Student: The target is an SMI1/KNR4 family protein from Planctomycetia, possibly just one domain of it.

Its sequence: MVTAETAKRLLAFHGEVRPQPLADWIGSFVIPSAIERYYREVGPANITIETHGNPYFLPCLADLWKFQTGYRWNGLSGEPIDDWNDDWLVVADDGGDPFIFERTSGAVLHALHGAGEWDAGVIFPDLNTMAACLAQLGAIVAEAGDAYMEEDCSIRPEFRERASALLQKLLGPRLDAEAVLGTLGW

The starting minibinder: MTREERRELLAEEFRELYKEVMREYTEQAGKPGGDKKGLPIPLSELKEMLKELWEALKEEVDEDD

Here is the predicted structure of the unmutated complex.
């Protein structure tokens, strides 16, 4: 299990982390305790993590409810989107592909935008693990620059192997780093 | 220009195209728009299309020998 201190330290390489107060939450349901703890103890503050392809974006708590736009409600009309699961709260994205906190389980799901439906599957066991893994992937890219890519812009095997090893340490023995990387297009 | 020099130039141009496409994709995907499940194709599909383009371009350079 990834601690808040570890997640915070890894995220801090990429941008501001700070405790964020409960008063910043303006969502329509009571803030989940895991979300409150995450923003108090890890506290991403609108962090952009440059990575392979599209960057990962982790909103601050004050912007989190607005961040649901295009998922929970239509951004043009303001009307609810019928097929959004009410248990879901988007907490980050990958070029519009949402990382979804599932309130009943505490897990983080991932789904592809532009597919006509949200076919969401579990990718991380919790918010701290999500933050740490995304930060670690960004760090590999930041250190390598363009050297991580083949001619076809796919990831060179040695960098993918390094990513897999680092993520496996964060995920523990029960979760498969290769599956996570595959889901993220690594 | 030799085949190898053409191949290197192609690879450089392709990398710049790849970066530009990703930048534009990120901008569109980050806008609040209407309903995101109906927006541009998934990133994984875009990456696969770009790989196919690279293979086609590489074949054209190889065939020009």

Where does the binder sit?

Tutor: Mostly on target loops. Its first helix runs from the target's acidic patch around E151 toward N54 and H113, its loop lies against G70, G75 and G114 to W118, and a second helix follows. All structures and binding outcomes here come from computed predictions, not measurements.

Student: Is binding preserved with W54F, in the second helix?

Tutor: Yes, essentially preserved in the prediction. Both rings rest against target E151 and D152, so the smaller one seems sufficient. The starting design remains the current lead.

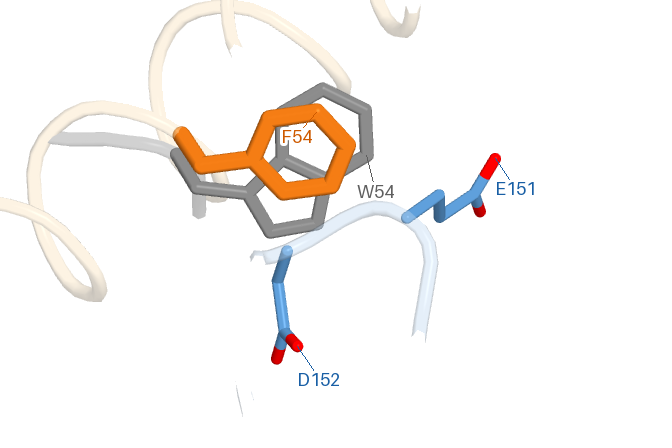
W54F beside target E151 and D152, with the old side chain gray, the new one orange and target residues blue. The close-ups each come from a single predicted structure, whose polar contacts are dashed; some don't hold up in repeat predictions, and the text doesn't count them.

Student: Does D35N, in the loop, favor binding or disfavor it?

Tutor: Neither, the prediction suggests. Either residue leans on target I81, so the charge appears unimportant. The mutation is left out.

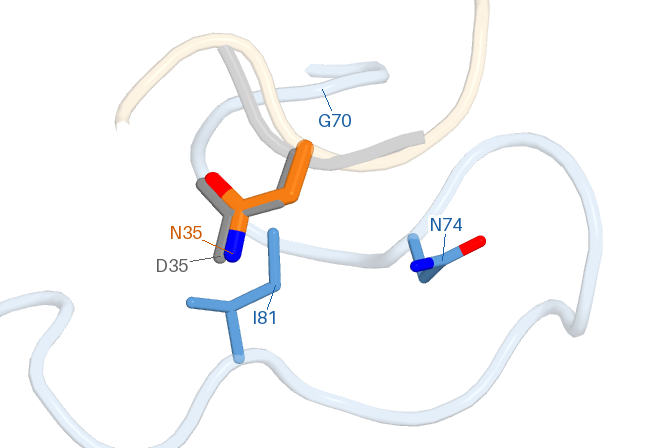
D35N with target G70, N74 and I81.

Student: Is the first-helix variant Y25N predicted to bind more strongly?

Tutor: No, it appears comparable and is set aside. Tyrosine's packing and hydrogen bond with target H113 give way to a hydrogen bond with target N54, while binder Y18 gains contact with target H52. These may balance out.

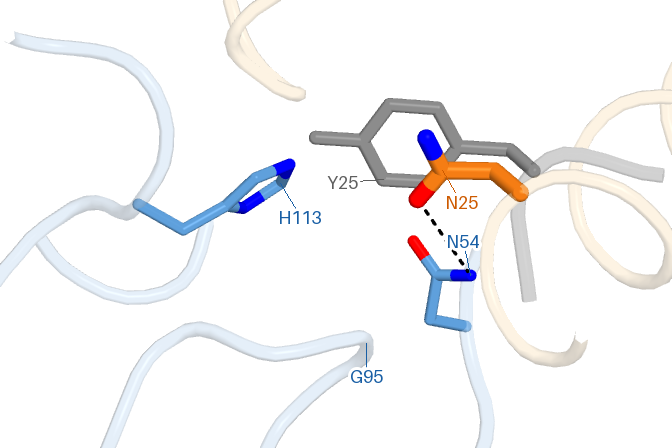
Y25N with target N54, G95 and H113.

Student: Would G33S+L43K be worth keeping?

Tutor: Yes, predicted binding improves, making this the current lead. Loop residue 33 keeps its backbone hydrogen bond to target G75. In the second helix, leucine only packed against target N54; lysine adds hydrogen bonds to N54 and the D94 backbone, plus salt bridges to D94 and D97. A positive charge beside these aspartates plausibly explains the gain, though neither mutation appears alone.

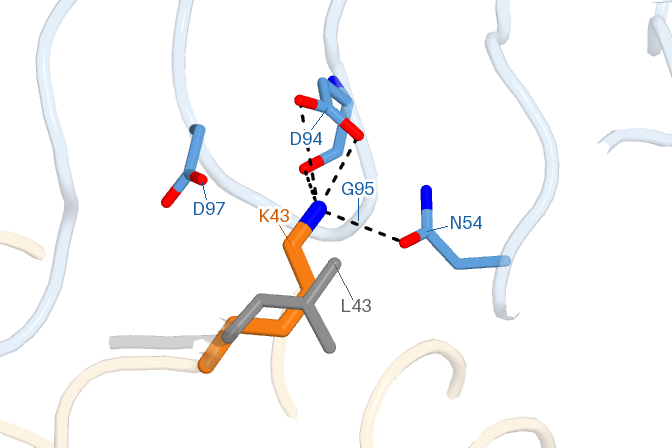
L43K with target N54, D94, G95 and D97.

Student: Is binding preserved with A29R+K51E?

Tutor: No, predicted binding is greatly reduced, so both are dropped. In the first helix, alanine grazed target G95, G96 and H113; arginine presses against them and hydrogen-bonds to H113. In the second, residue 51 loses its faint contact with target D152. Crowding or charge repulsion could be responsible, but this step cannot separate them.

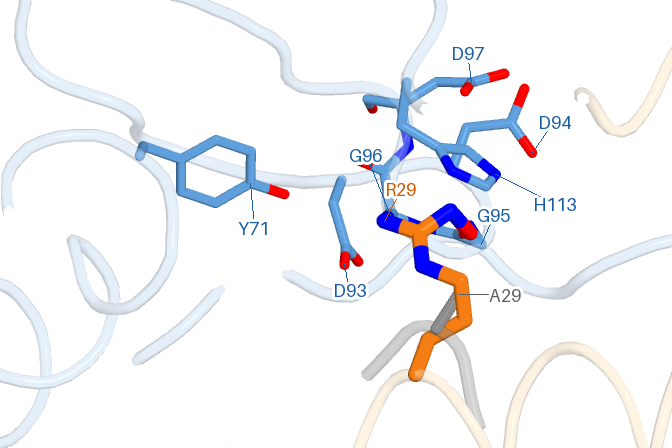
A29R with target G95, G96, H113 and their neighbors.

Student: Does R15M+K37R favor binding or disfavor it?

Tutor: Neither, by prediction, so the current lead stands. In the first helix, methionine keeps arginine's packing on target D146, M149 and C153 but loses a salt bridge to D146. In the loop, R37 retains lysine's backbone bonds and its salt bridge to target D83, and adds one to D82. Binder K43 loses its bridge to target D97, so gains and losses may cancel.

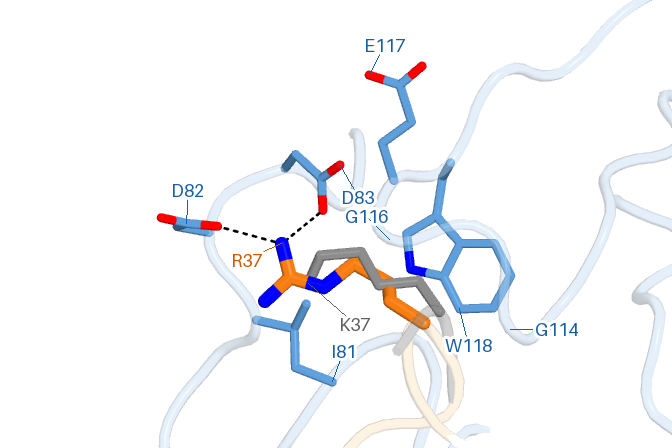
K37R with target D82, D83, G116 and W118.

Student: Is M22L, in the first helix, predicted to bind more strongly?

Tutor: No, it appears to bind more weakly. Leucine still sits against target G53 and even adds a backbone hydrogen bond to N54, so the contacts don't explain the decline. Methionine stays.

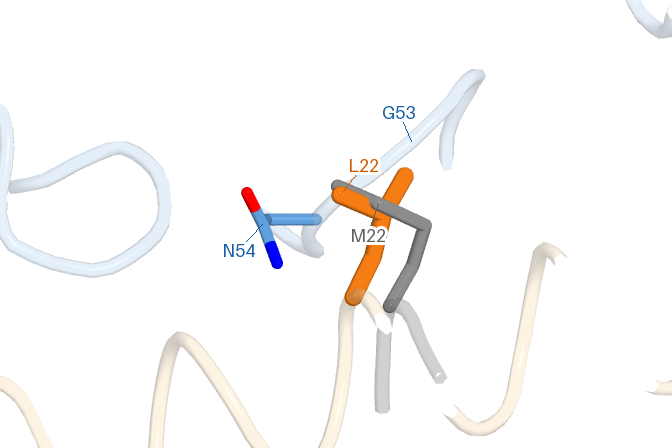
M22L beside target G53 and N54.

Student: Would M22Q be worth keeping?

Tutor: No, predicted binding declines. Glutamine makes the same contacts as leucine, while binder T26 gains a hydrogen bond to target N54 and binder K43 loses one. Since a branched and a polar replacement both fall short, this spot may prefer methionine's flexible, nonpolar chain.

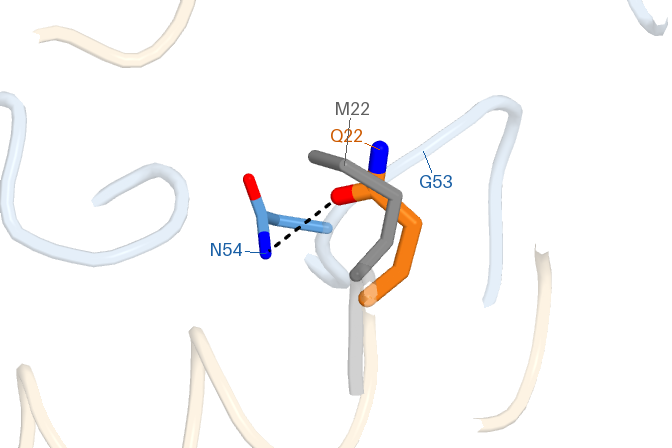
M22Q beside target G53 and N54.

Student: Is binding preserved with S44P?

Tutor: Preserved and improved, as modelled. Serine had no lasting target contact, whereas proline nestles against target L112. Its nonpolar ring suits leucine and may also steady the start of the second helix. It joins the current lead.

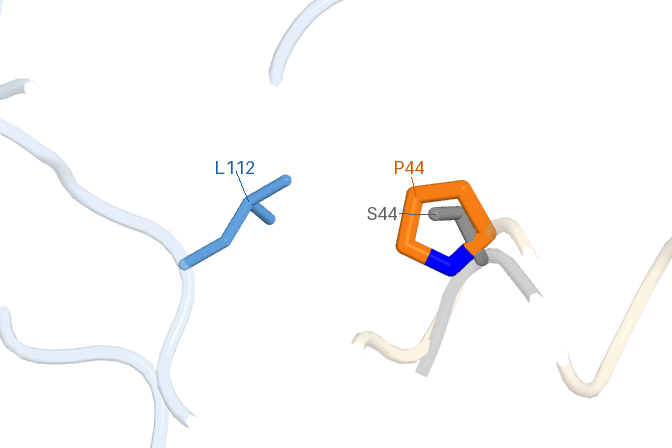
S44P beside target L112.

Student: Does G30H+I41M favor binding or disfavor it?

Tutor: The prediction favors it, and both are carried forward. At the end of the first helix, histidine packs against and hydrogen-bonds to target D93, which glycine did not reach. Loop residue 41 only brushes target H113 and G114 either way. Binder T26 gains contact with target G95, and binder Y25 loses its hydrogen bond to H113. Histidine is the likelier contributor, though it is not isolated.

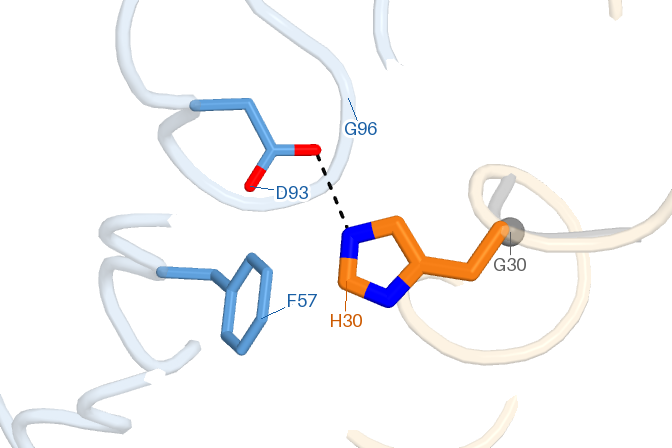
G30H with target F57, D93 and G96.

Student: On this background, is Y25N predicted to bind more strongly?

Tutor: No, it appears to bind more weakly, so tyrosine stays. Packing against target H113 is lost, and asparagine now merely skims N54, G95 and H113. Earlier it formed its own hydrogen bond to N54, which may have compensated. A neutral mutation need not stay neutral as its neighbors change.

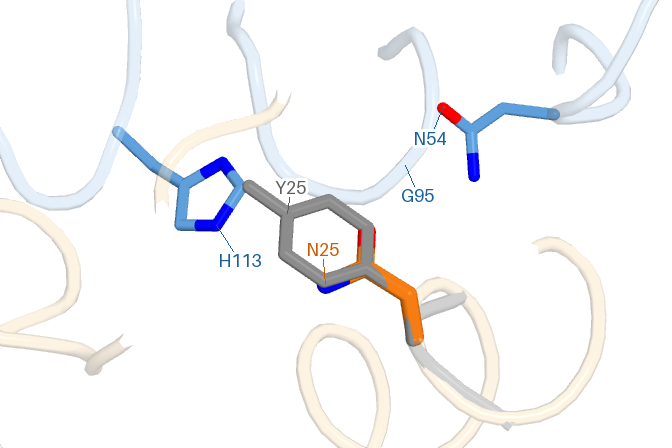
Y25N with target N54, G95 and H113.

Student: Would A11I+K19E, both in the first helix, be worth keeping?

Tutor: Not especially; predicted binding barely changes, and neither is kept. Isoleucine touches target E151 as alanine did. Glutamate gives up lysine's salt bridge to target D146, but binder E16 also ceases to sit near that like charge, perhaps offsetting the loss.

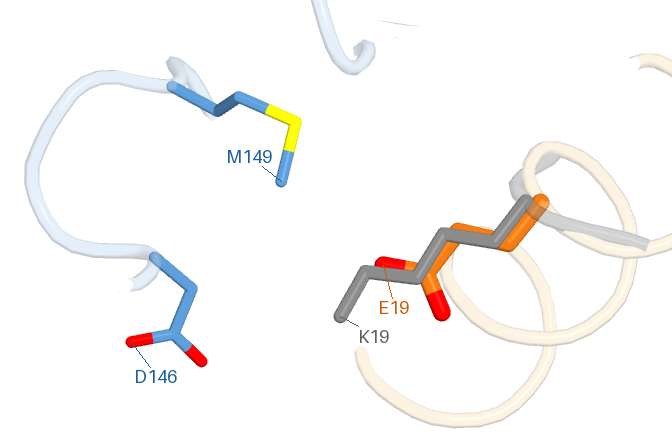
K19E with target D146 and M149.

Student: Is binding preserved with R15M alone?

Tutor: Yes, essentially preserved in the model. Methionine covers target D146, M149 and C153 just as arginine does, suggesting that a long side chain serves here with or without charge. The current lead keeps arginine.

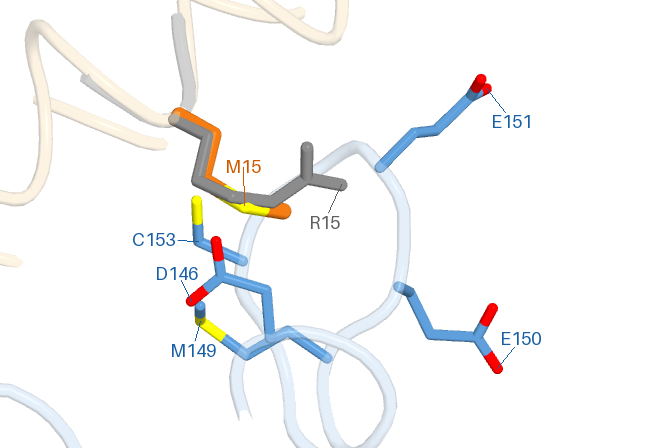
R15M with target D146, M149 and C153.

Student: Does F14L+P42M favor binding or disfavor it?

Tutor: The prediction strongly disfavors it, and both are dropped. In the first helix, phenylalanine spanned target D152 and C153, whereas leucine reaches only C153. In the loop, methionine keeps proline's contacts with target G114 and A115 and adds L112. Lost aromatic coverage or lost loop rigidity could each be the cause.

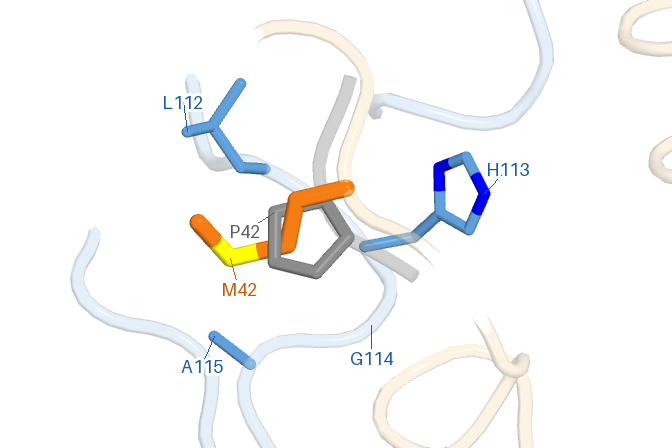
P42M with target L112, H113, G114 and A115.

Student: Is P40G, in the loop, predicted to bind more strongly?

Tutor: Yes, it appears to, and it becomes the current lead. Proline grazed target H113, glycine grazes G114, and binder K43 stops packing against target N54. These contacts don't account for the gain; glycine's backbone freedom may let the loop settle better.

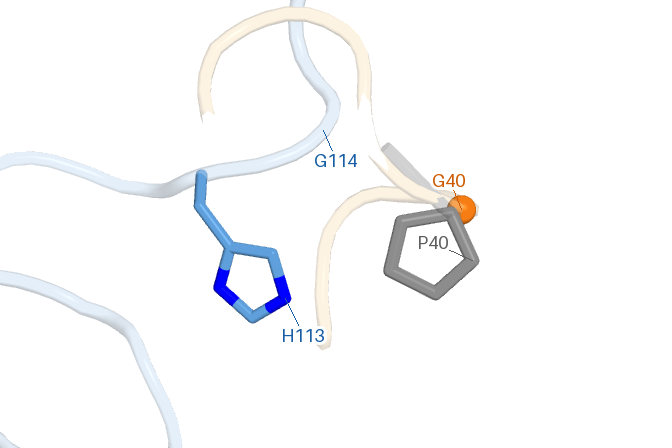
P40G near target H113 and G114.

Student: Would the loop mutations K36T+G38A be worth keeping?

Tutor: Not especially; computed binding hardly moves, so they are left out. Threonine keeps lysine's packing on target G70, Y71 and W118 and its backbone bond to G70. It loses the bond to G114 but gains another to G70 and touches H113. Residue 38 stays at the fringe of target G114 and G116. Lysine's charge seems dispensable here.

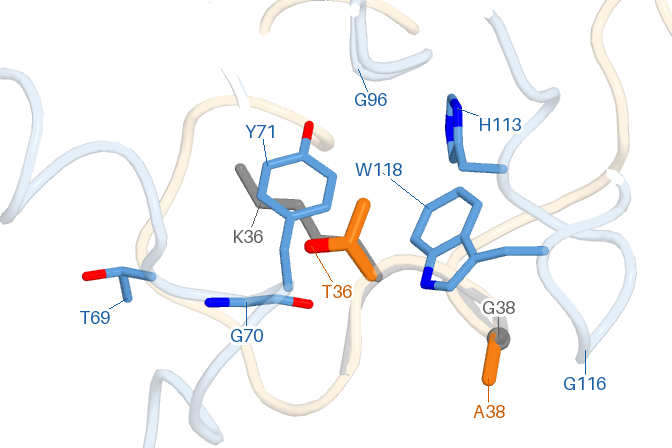
K36T+G38A with target G70, Y71, H113, G116 and W118.

Student: Is binding preserved with A11L+K51I?

Tutor: No, predicted binding is reduced. Residue 11 still touches target E151, and residue 51 still skims D152. Nearby, binder F14 loses contact with target D152, and binder R15 trades packing on target D146 for a hydrogen bond to the M149 backbone. The first helix may shift, but neither mutation can be singled out. Both are dropped.

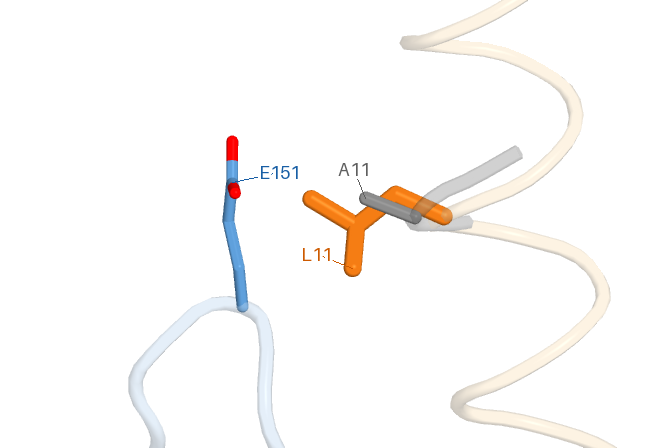
A11L beside target E151.

Student: Which design comes out best overall?

Tutor: The one carrying G30H+G33S+P40G+I41M+L43K+S44P. It is predicted to bind far better than the start, with a confidently modelled interface.

Its sequence: MTREERRELLAEEFRELYKEVMREYTEQAHKPSGDKKGLGMPKPELKEMLKELWEALKEEVDEDD

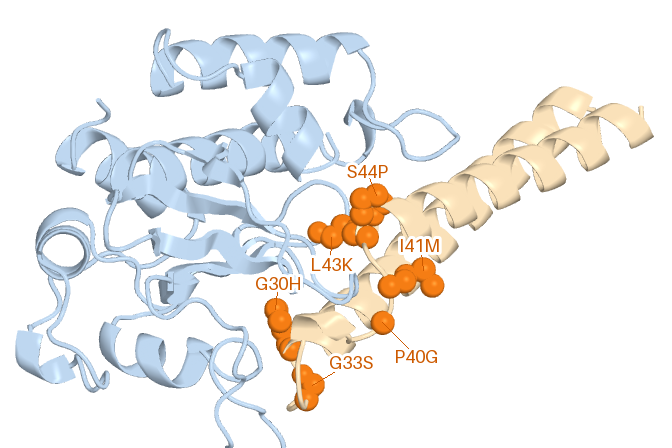
The final complex, with the target pale blue, the binder pale orange and side chains that differ from the start as orange spheres.

Student: So what does this target want from a binder?

Tutor: The predictions favor a loop whose residues 33, 34, 36 and 37 make backbone hydrogen bonds to the target's glycine-rich loops, with glycine at 40. They favor polar partners for the target's aspartates: lysine at 43 for D94 and D97, probably histidine at 30 for D93, and a basic residue at 37 for D83.

For packing, they favor binder M22 against target G53, Y25 against H113 and P44 against L112, with a long side chain at 15 and an aromatic at 54 along the patch around target D152. Binder positions 15, 35 and 36 seem not to need their charges.

They disfavor leucine or glutamine at 22, and asparagine at 25 in the improved design. The pairs A29R+K51E and F14L+P42M are especially costly, and A11L+K51I less so, which makes it prudent to keep A11, F14, A29, P42 and K51.